The target is Arcpr_0446, a UPF0146 protein from Archaeoglobales: MLQIADYISKRYSGKLVEVGIGYNWIVALKLKENGFRVVATDIRHIPIKDIEFYIDDITTPRLEIYSNSSLIYSIRPPPEIVPHILRVAKEVKADVLIRPFGNEFYSGKLINYRGERFYVWRDGIET

The starting design is an 82-residue minibinder: DEEDVLTDEETIEILLEILADQAKKVKKSKRAKRRFVRRARRFLRRQLRKHSNGDDSKKARRKRQRLLQRAARRLYRFLRRQ

Computed backbone of the complex, before any changes:
């Protein structure tokens, strides 16, 4: 889990947006500790302190939440929302990082970083 | 970014580990096993292209094709033994 925060910290700058943060705050809090502007979203109200948070449904997104971000990322998202994350990221020209729930096949580049496995897309480009 | 650079062989081994976990969920029919191997082969080919560092030579492409064929056979044998 912290390997994902370390990967992001070394390669991105500026605004980062987590989609579907839920109750696993480890990555977002570590990124904030490392000096990033972290914005979190979920379809539910999440009582997270110290992180800029918005209720938002990525299938009908408020695009201003995602604008000017370098990365939109999600930890174990339901597979059905991943296409919507990619669509929003393409529109706002952000990269995407998805740590899959299981062993789903996604079109992004599969990364193995210090034992953690996740997919990355640059500028939301599907390949 | 050096931590993201993998050889084709290293890429295949990592991906086969992931694919083996998914293979445990494949139905035992011969048709389902062949369908899974086809999906897996396409996925492996795409990932190898993404991990290519501009080496698109005829020699490199042939090596990747041989690696893919070997990986597909290993995966199918794994599925048969399930």
């Amino acid at each position: 889990m912290l390997q994902i925060a370390d990967y992001i910290s070394k390669r991105y700058s500026g605004k980062l947006v987590e989609v579907g943060i839920g109750y696993n705050w480890i990555v977002a809090l570590k990124l904030k500790e490392n000096g990033f502007r972290v914005v979190a979203t979920d379809i539910r109200h999440i009582p997270i302190k110290d992180i800029e948070f918005y209720i938002d449904d990525i299938t009908t997104p408020r695009l201003e939440i995602y604008s000017n971000s370098s990365l939109i990322y999600s930890i174990r998202p339901p597979p059905e929302i991943v296409p919507h994350i990619l669509r929003v990221a393409k529109e706002v020209k952000a990269d995407v990082l998805i740590r899959p729930f299981g062993n789903e096949f996604y079109s992004g580049k599969l990364i193995n970083y210090r034992g953690e496995r996740f997919y990355v897309w640059r500028d939301g480009i599907e390949t | 970014d050096e931590e993201d650079v993998l050889t084709d062989e290293e890429t295949i081994e990592i991906l086969l580990e992931i694919l083996a976990d998914q293979a445990k969920k494949v139905k035992k029919s011969k048709r389902a096993k062949r369908r899974f191997v086809r999906r897996a082969r396409r996925f492996l080919r795409r990932q190898l292209r993404k991990h290519s560092n501009g080496d698109d030579s005829k020699k490199a492409r042939r090596k990747r094709q041989r690696l893919l064929q070997r990986a597909a056979r290993r995966l199918y044998r794994f599925l048969r033994r399930q």

The site combines a target loop running from N103 to G108 with the strand residues K109, L110, N112, R117 and Y119. The binder's first two helices cover this patch, while its acidic N-terminal tail reaches the target's R11. Edits are always to the binder, and residues numbered above 100 always belong to the target. All structures and effects described here are computed, with each design judged at its modelled interface, and none is measured.

Problem: What does E17D, which shortens an acidic side chain in helix 1, do to the starting design?

Solution: Predicted affinity is essentially unchanged. E17 both rests against R117 and forms a salt bridge with it. Aspartate gives up the packing but keeps the charge pair, which appears to be enough. The starting design stays.

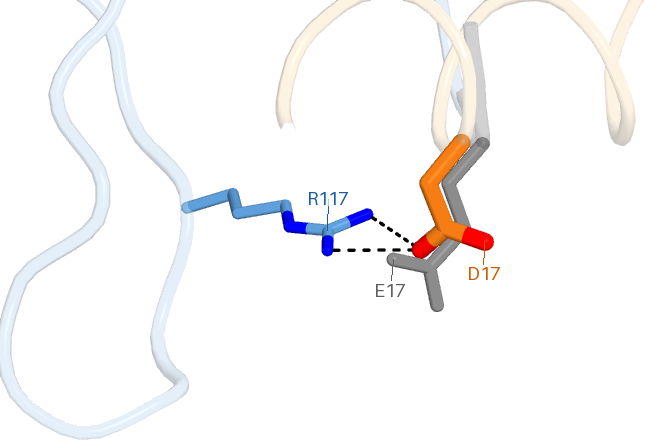
E17D beside the target's R117, with the old side chain in gray, the new one in orange and the target in blue. Dashes in these pictures mark polar contacts in a single prediction; the discussion ignores those that don't recur across predictions.

Problem: What if the same edit comes with two others, as I14L+E17D+L68E?

Solution: The combination is predicted to strengthen binding and becomes the best design so far. I14 touched only N112, whereas L14 also reaches L110 and R117. D17 now packs against R117 as well as pairing with it, and the binder's L15 loses its steady contact with L110. Position 68, in helix 3, has no lasting target contact before or after. Leucine's broader reach is a plausible contributor, but this trial does not isolate it.

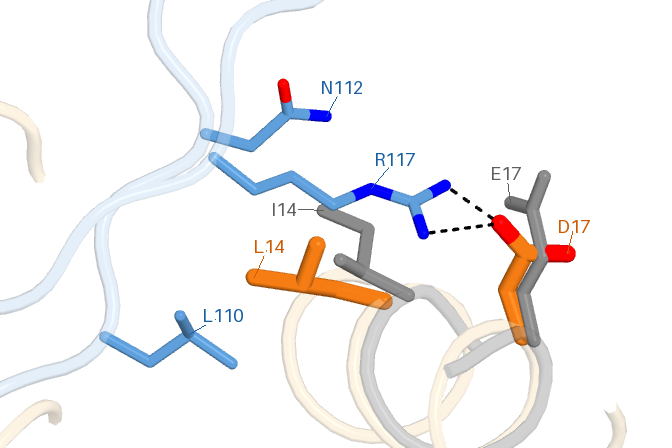
I14L and E17D with the target's L110, N112 and R117.

Problem: How does helix 1 respond to the polar substitution L19Q?

Solution: Predicted affinity decreases, and the edit is dropped. L19 lies against the aromatic ring of F105. The variant cannot be placed reliably on the target, so its contacts are unknown, but an amide is probably a poorer partner for that ring than a hydrocarbon.

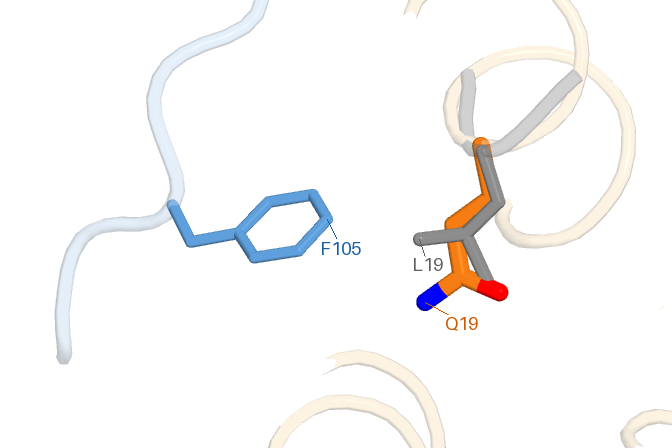
L19Q and the target's F105.

Problem: What happens with I18E+Q47L, which adds a charge to helix 1 and removes an amide from helix 2?

Solution: The pair is computed to be strongly unfavorable and is discarded. Beforehand, I18 packs against L110 and R117, while Q47 touches L110 and hydrogen-bonds to the backbone of G108 and L110. No trustworthy bound arrangement emerges afterward. Glutamate would bring a charge near the nonpolar L110, and a leucine side chain cannot make hydrogen bonds, so either edit could be responsible.

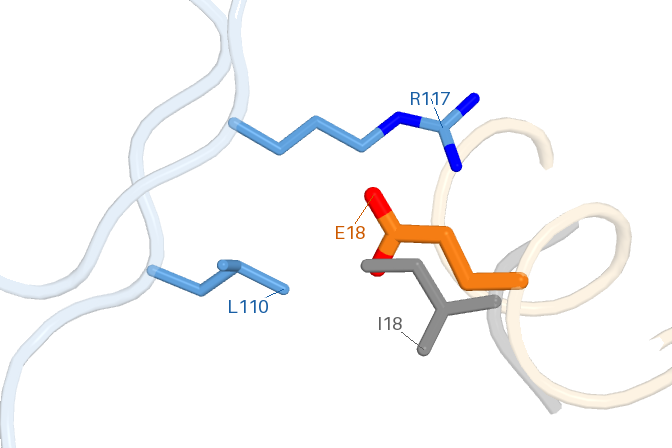
I18E with the target's L110 and R117, the variant overlaid on the earlier design's pose.

Problem: Do two new isoleucines, A20I+V26I, make a difference?

Solution: Predicted affinity increases sharply, making this the best design so far. Neither position 20 in helix 1 nor position 26 in the following loop holds a steady contact with the target, before or after, and I18 loses its contact with R117. The contacts do not explain the gain. The larger side chains may adjust the binder's own packing, but that is a guess.

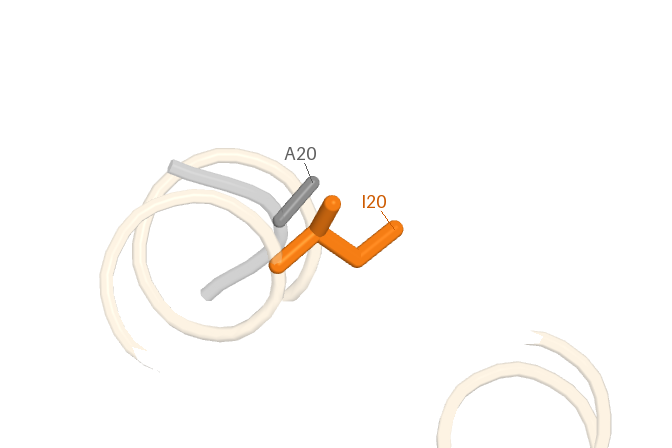
A20I, with no target residue near enough to be drawn.

Problem: What comes of E3D+R39K+K50R, three swaps that each preserve charge?

Solution: Together they are predicted to weaken binding greatly, and none is kept. In the tail, E3 at this point engages Y113 and forms a salt bridge with R114, while D3 finds no regular partner. In helix 2, R39 lies against F105, which K39 only grazes. R50 repeats the contacts of K50, and I18 regains R117. The blame cannot be divided, but preserving charge clearly does not guarantee the same fit.

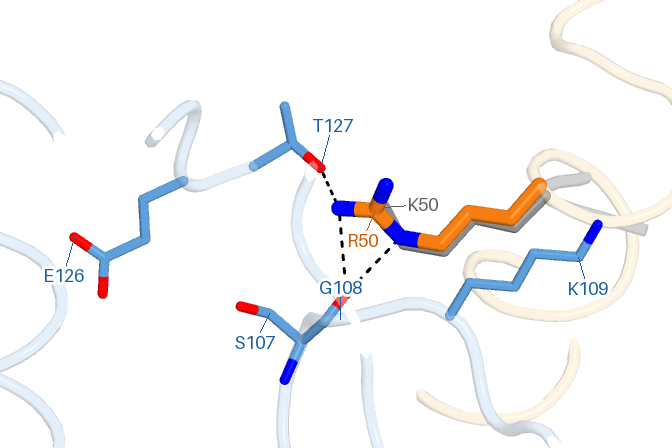
K50R with the target's S107, G108, K109, E126 and T127.

Problem: How does K50L, which removes a positive charge from helix 2, fare?

Solution: It is computed to be favorable and joins the best design so far. K50 hydrogen-bonds to the backbone of S107 and packs against G108 and K109, whereas leucine keeps only the K109 contact. Elsewhere, E3 pairs with the target's R11 and I18 again meets R117. Leucine can likely sit against the hydrocarbon stem of K109 without the repulsion of a second positive charge, which may outweigh the lost hydrogen bond.

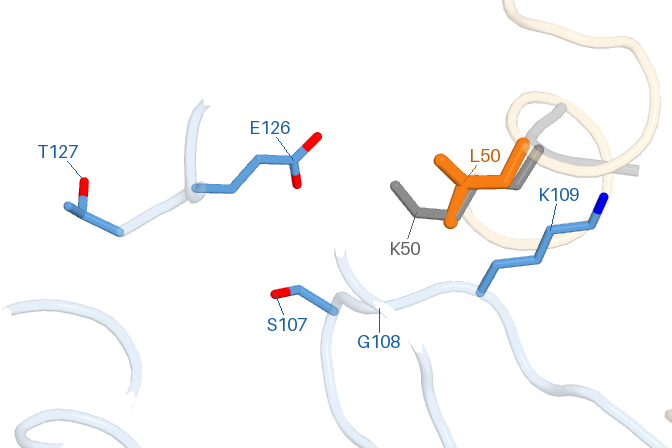
K50L with the target's S107, G108, K109, E126 and T127.

Problem: What is the effect of D4S+L15K+L50I, spread over the tail and the first two helices?

Solution: Predicted affinity decreases steeply, so all three are set aside. Before the change, D4 forms a salt bridge with the target's R11, L15 brushes L110, and L50 rests on K109. The variant's placement is too uncertain to read new contacts from. The missing acid, a charge near L110 and the differently branched isoleucine are all possible causes.

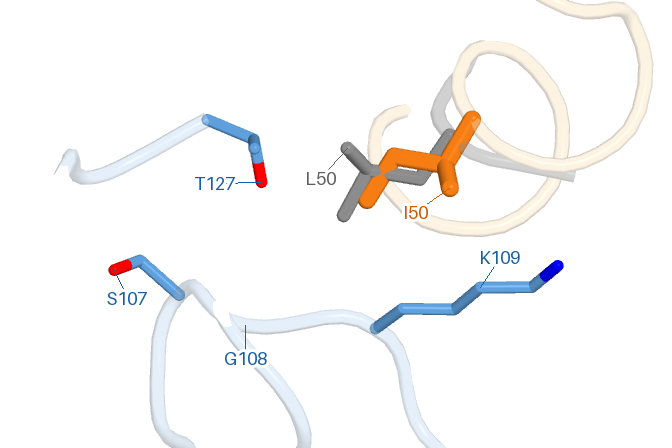
L50I with the target's S107, G108, K109 and T127.

Problem: What does the tail edit E3D do on its own?

Solution: Predicted binding holds about level, and the edit is not adopted. Position 3 trades its salt bridge with the target's R11 for packing against Y113. The binder's D1 and D4 pair with R122, and D4 also touches the target's Y7. The tail seems able to switch partners at little cost.

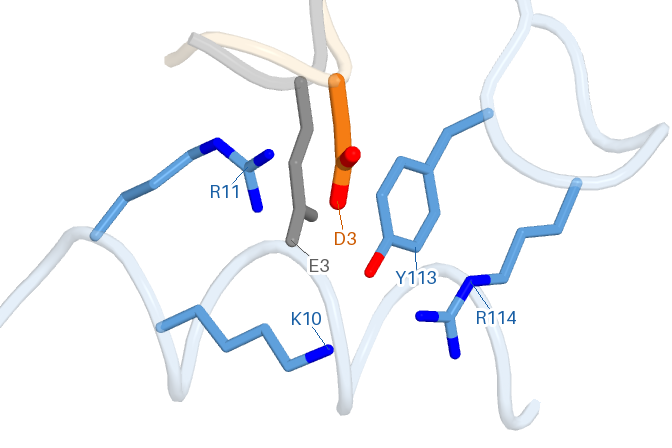
E3D with the target's K10, R11, Y113 and R114.

Problem: How does arginine compare with leucine in the single edit L50R?

Solution: It is predicted to weaken binding substantially, so leucine stays. Where L50 touches just K109, arginine also packs against G108 and hydrogen-bonds to the S107 backbone, much as lysine did. Both basic residues thus make more contacts than leucine yet fare worse, supporting the idea that positive charge is costly beside K109.

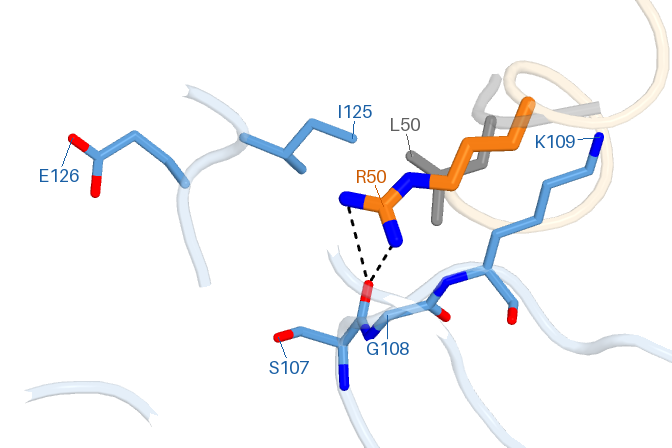
L50R with the target's S107, G108, K109, I125 and E126.

Problem: What follows when L14Y puts an aromatic ring into helix 1?

Solution: The edit is computed to be highly unfavorable and is rejected. Tyrosine retains leucine's contacts with L110 and N112 and adds a hydrogen bond to the L110 backbone, but it loses R117. A large, flat ring probably fits among these residues less well than a compact aliphatic side chain.

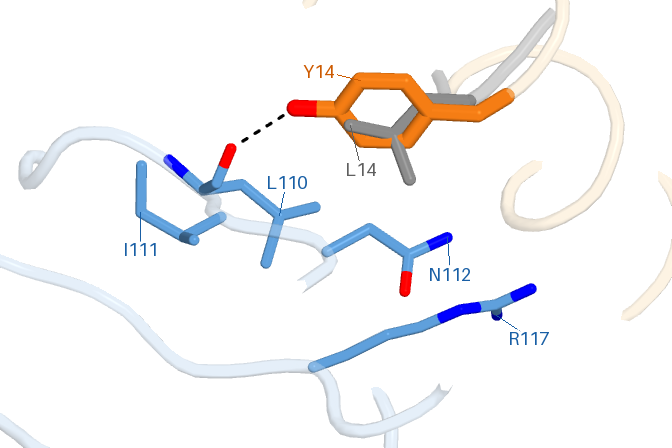
L14Y with the target's L110, I111, N112 and R117.

Problem: Does R46H, in helix 2, change the picture?

Solution: There is little change in predicted affinity, and R46 remains. Arginine packs against S107. Histidine does too, while adding a hydrogen bond to its backbone and a contact with T127. In the tail, E3 picks up Y113 and D4 pairs with R122. These additions bring no clear net benefit.

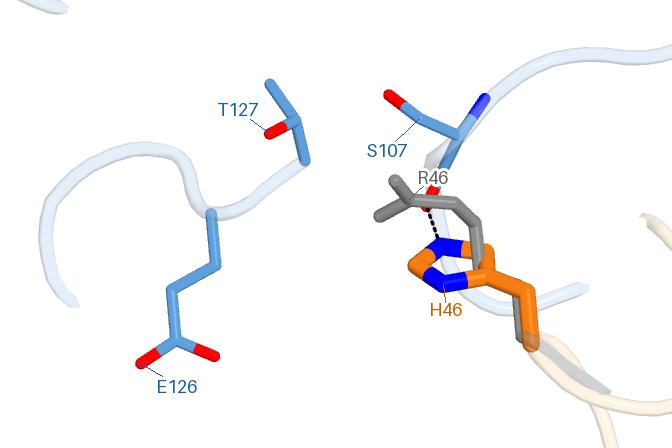
R46H with the target's S107, E126 and T127.

Problem: And the same swap two turns earlier in the helix, R39H?

Solution: Here predicted affinity decreases, so arginine is retained. R39 lies against F105, whereas histidine hardly reaches it, and E3 loses its salt bridge with the target's R11. Lysine also fell away from F105 in the earlier triple edit, suggesting that arginine's length and flat guanidinium group suit this ring.

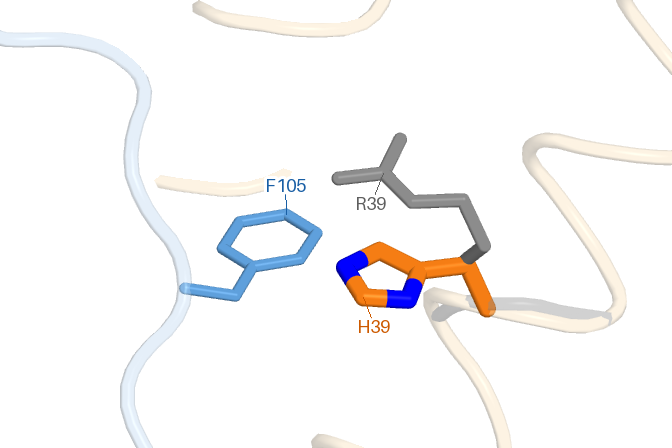
R39H and the target's F105.

Problem: What about L19V, a smaller nonpolar side chain in helix 1?

Solution: This edit is predicted to strengthen binding and is carried into the best design so far. Valine keeps leucine's contact with F105, and the binder's A40 now meets the ring too, although I18 lets go of R117. The smaller side chain may allow F105 to settle further between the helices. Read alongside L19Q, this suggests a preference for something compact and nonpolar.

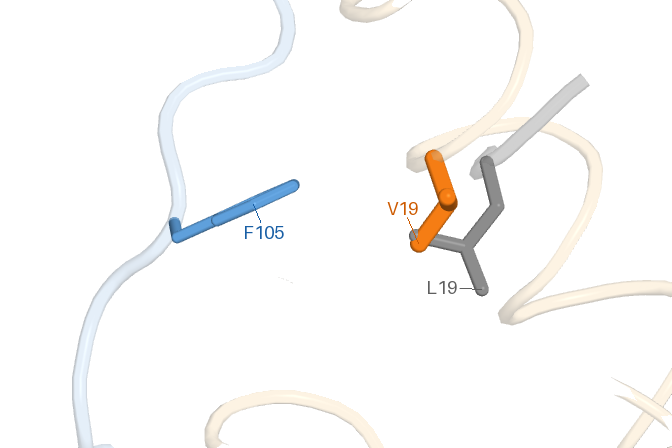
L19V and the target's F105.

Problem: With V19 in place, does R46H behave differently?

Solution: It is again computed to be roughly neutral and is left out. Histidine preserves the packing against S107 and adds the backbone hydrogen bond, this time without T127. That bond may simply replace one the backbone would otherwise make with water.

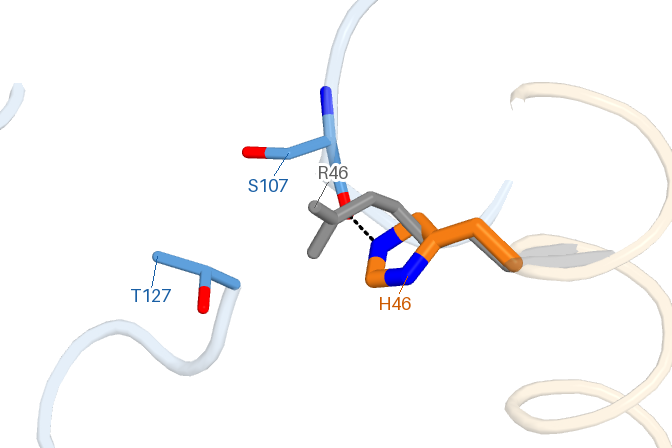
R46H with the target's S107 and T127.

Problem: What happens when F43H exchanges one ring for another in helix 2?

Solution: Predicted affinity decreases markedly, and phenylalanine stays. Both rings pack against F105 and Y119, and histidine even adds a hydrogen bond to Y119, while I18 recovers R117. The likely problem is that a smaller, more polar ring covers these aromatic neighbors less well and is costlier to take out of water.

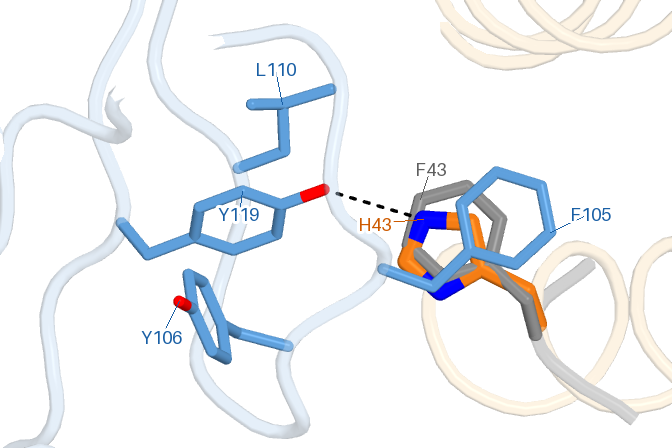
F43H with the target's F105, Y106, L110 and Y119.

Problem: How does the design respond to D1Y+E3A, which removes two acids from the tail?

Solution: Predicted binding is much the same, and the pair is not kept. By now D1 and E3 only skim the target's R11. Y1 packs against the target's K10 and R11, A3 lightly touches Y113, and Q47 gains a contact with K109. Neither acid appears essential.

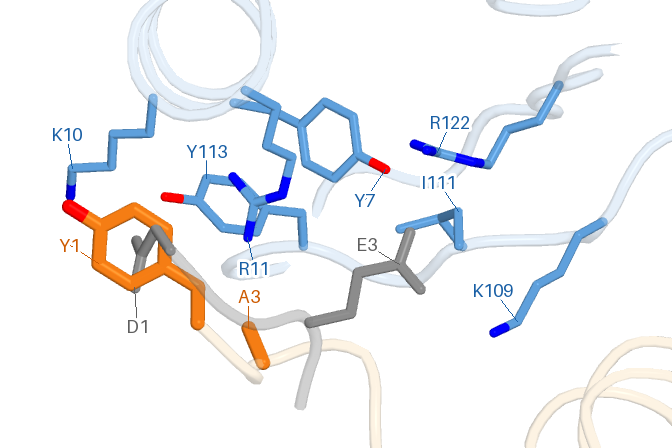
D1Y and E3A with nearby target residues, including K10, R11, K109 and Y113.

Problem: What does D1E+E2K do, lengthening one tail acid and reversing the charge of its neighbor?

Solution: Predicted affinity scarcely moves, so the best design so far stands. Position 1 grazes the target's R11 with either acid, and position 2 goes from a similarly faint touch to no lasting contact. There was apparently little here to lose.

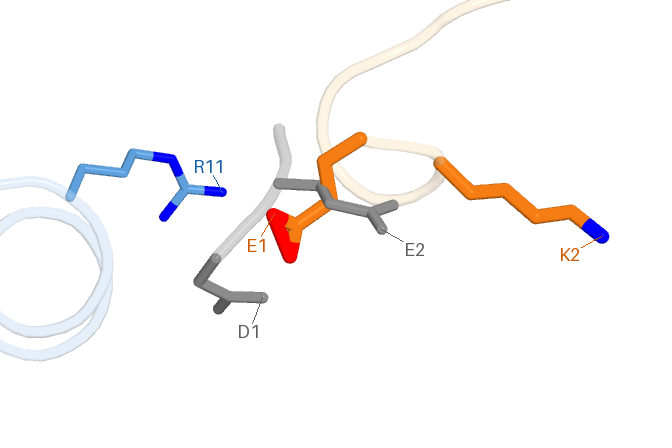
D1E and E2K with the target's R11, the old binder overlaid on the new pose.

The overall best design carries I14L+E17D+L19V+A20I+V26I+K50L+L68E. Its interface is modelled with confidence, and its predicted binding is much stronger than that of the starting design.

Its sequence is: DEEDVLTDEETIELLLDIVIDQAKKIKKSKRAKRRFVRRARRFLRRQLRLHSNGDDSKKARRKRQRLEQRAARRLYRFLRRQ

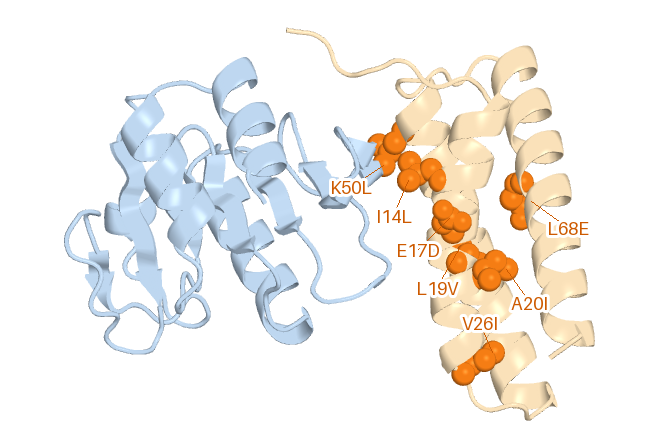
The final complex, with the target in pale blue, the binder in pale orange and the side chains that differ from the start as orange spheres.

For this target, the predictions favor a binder that wraps closely around F105. The binder's I18, V19, Q22, F36, R39, A40 and F43 all meet that residue. Among the options tried, they prefer a small nonpolar side chain at 19, arginine at 39 and phenylalanine at 43, which also touches Y119. Along the target's strands, they favor an aliphatic residue at 14, where leucine spans L110, N112 and R117, and uncharged leucine at 50 beside K109.

Polar contacts frame this packing. Either acid at 17 pairs with R117, D21 and Q22 hydrogen-bond to N103, and Q47 and H51 hold the backbone around L110, although these hydrogen-bonding residues are never tested singly. The isoleucines at 20 and 26 are favored as a pair despite lacking steady target contacts, while position 46 and the first three tail residues tolerate some variation.

The predictions argue against positive charge at 50, tyrosine at 14, histidine at 39 and polar replacements at 19 or 43. They also discourage chasing a hydrogen bond at the expense of nonpolar fit: L14Y, F43H and L50R each gain one, and each is predicted to bind far more weakly.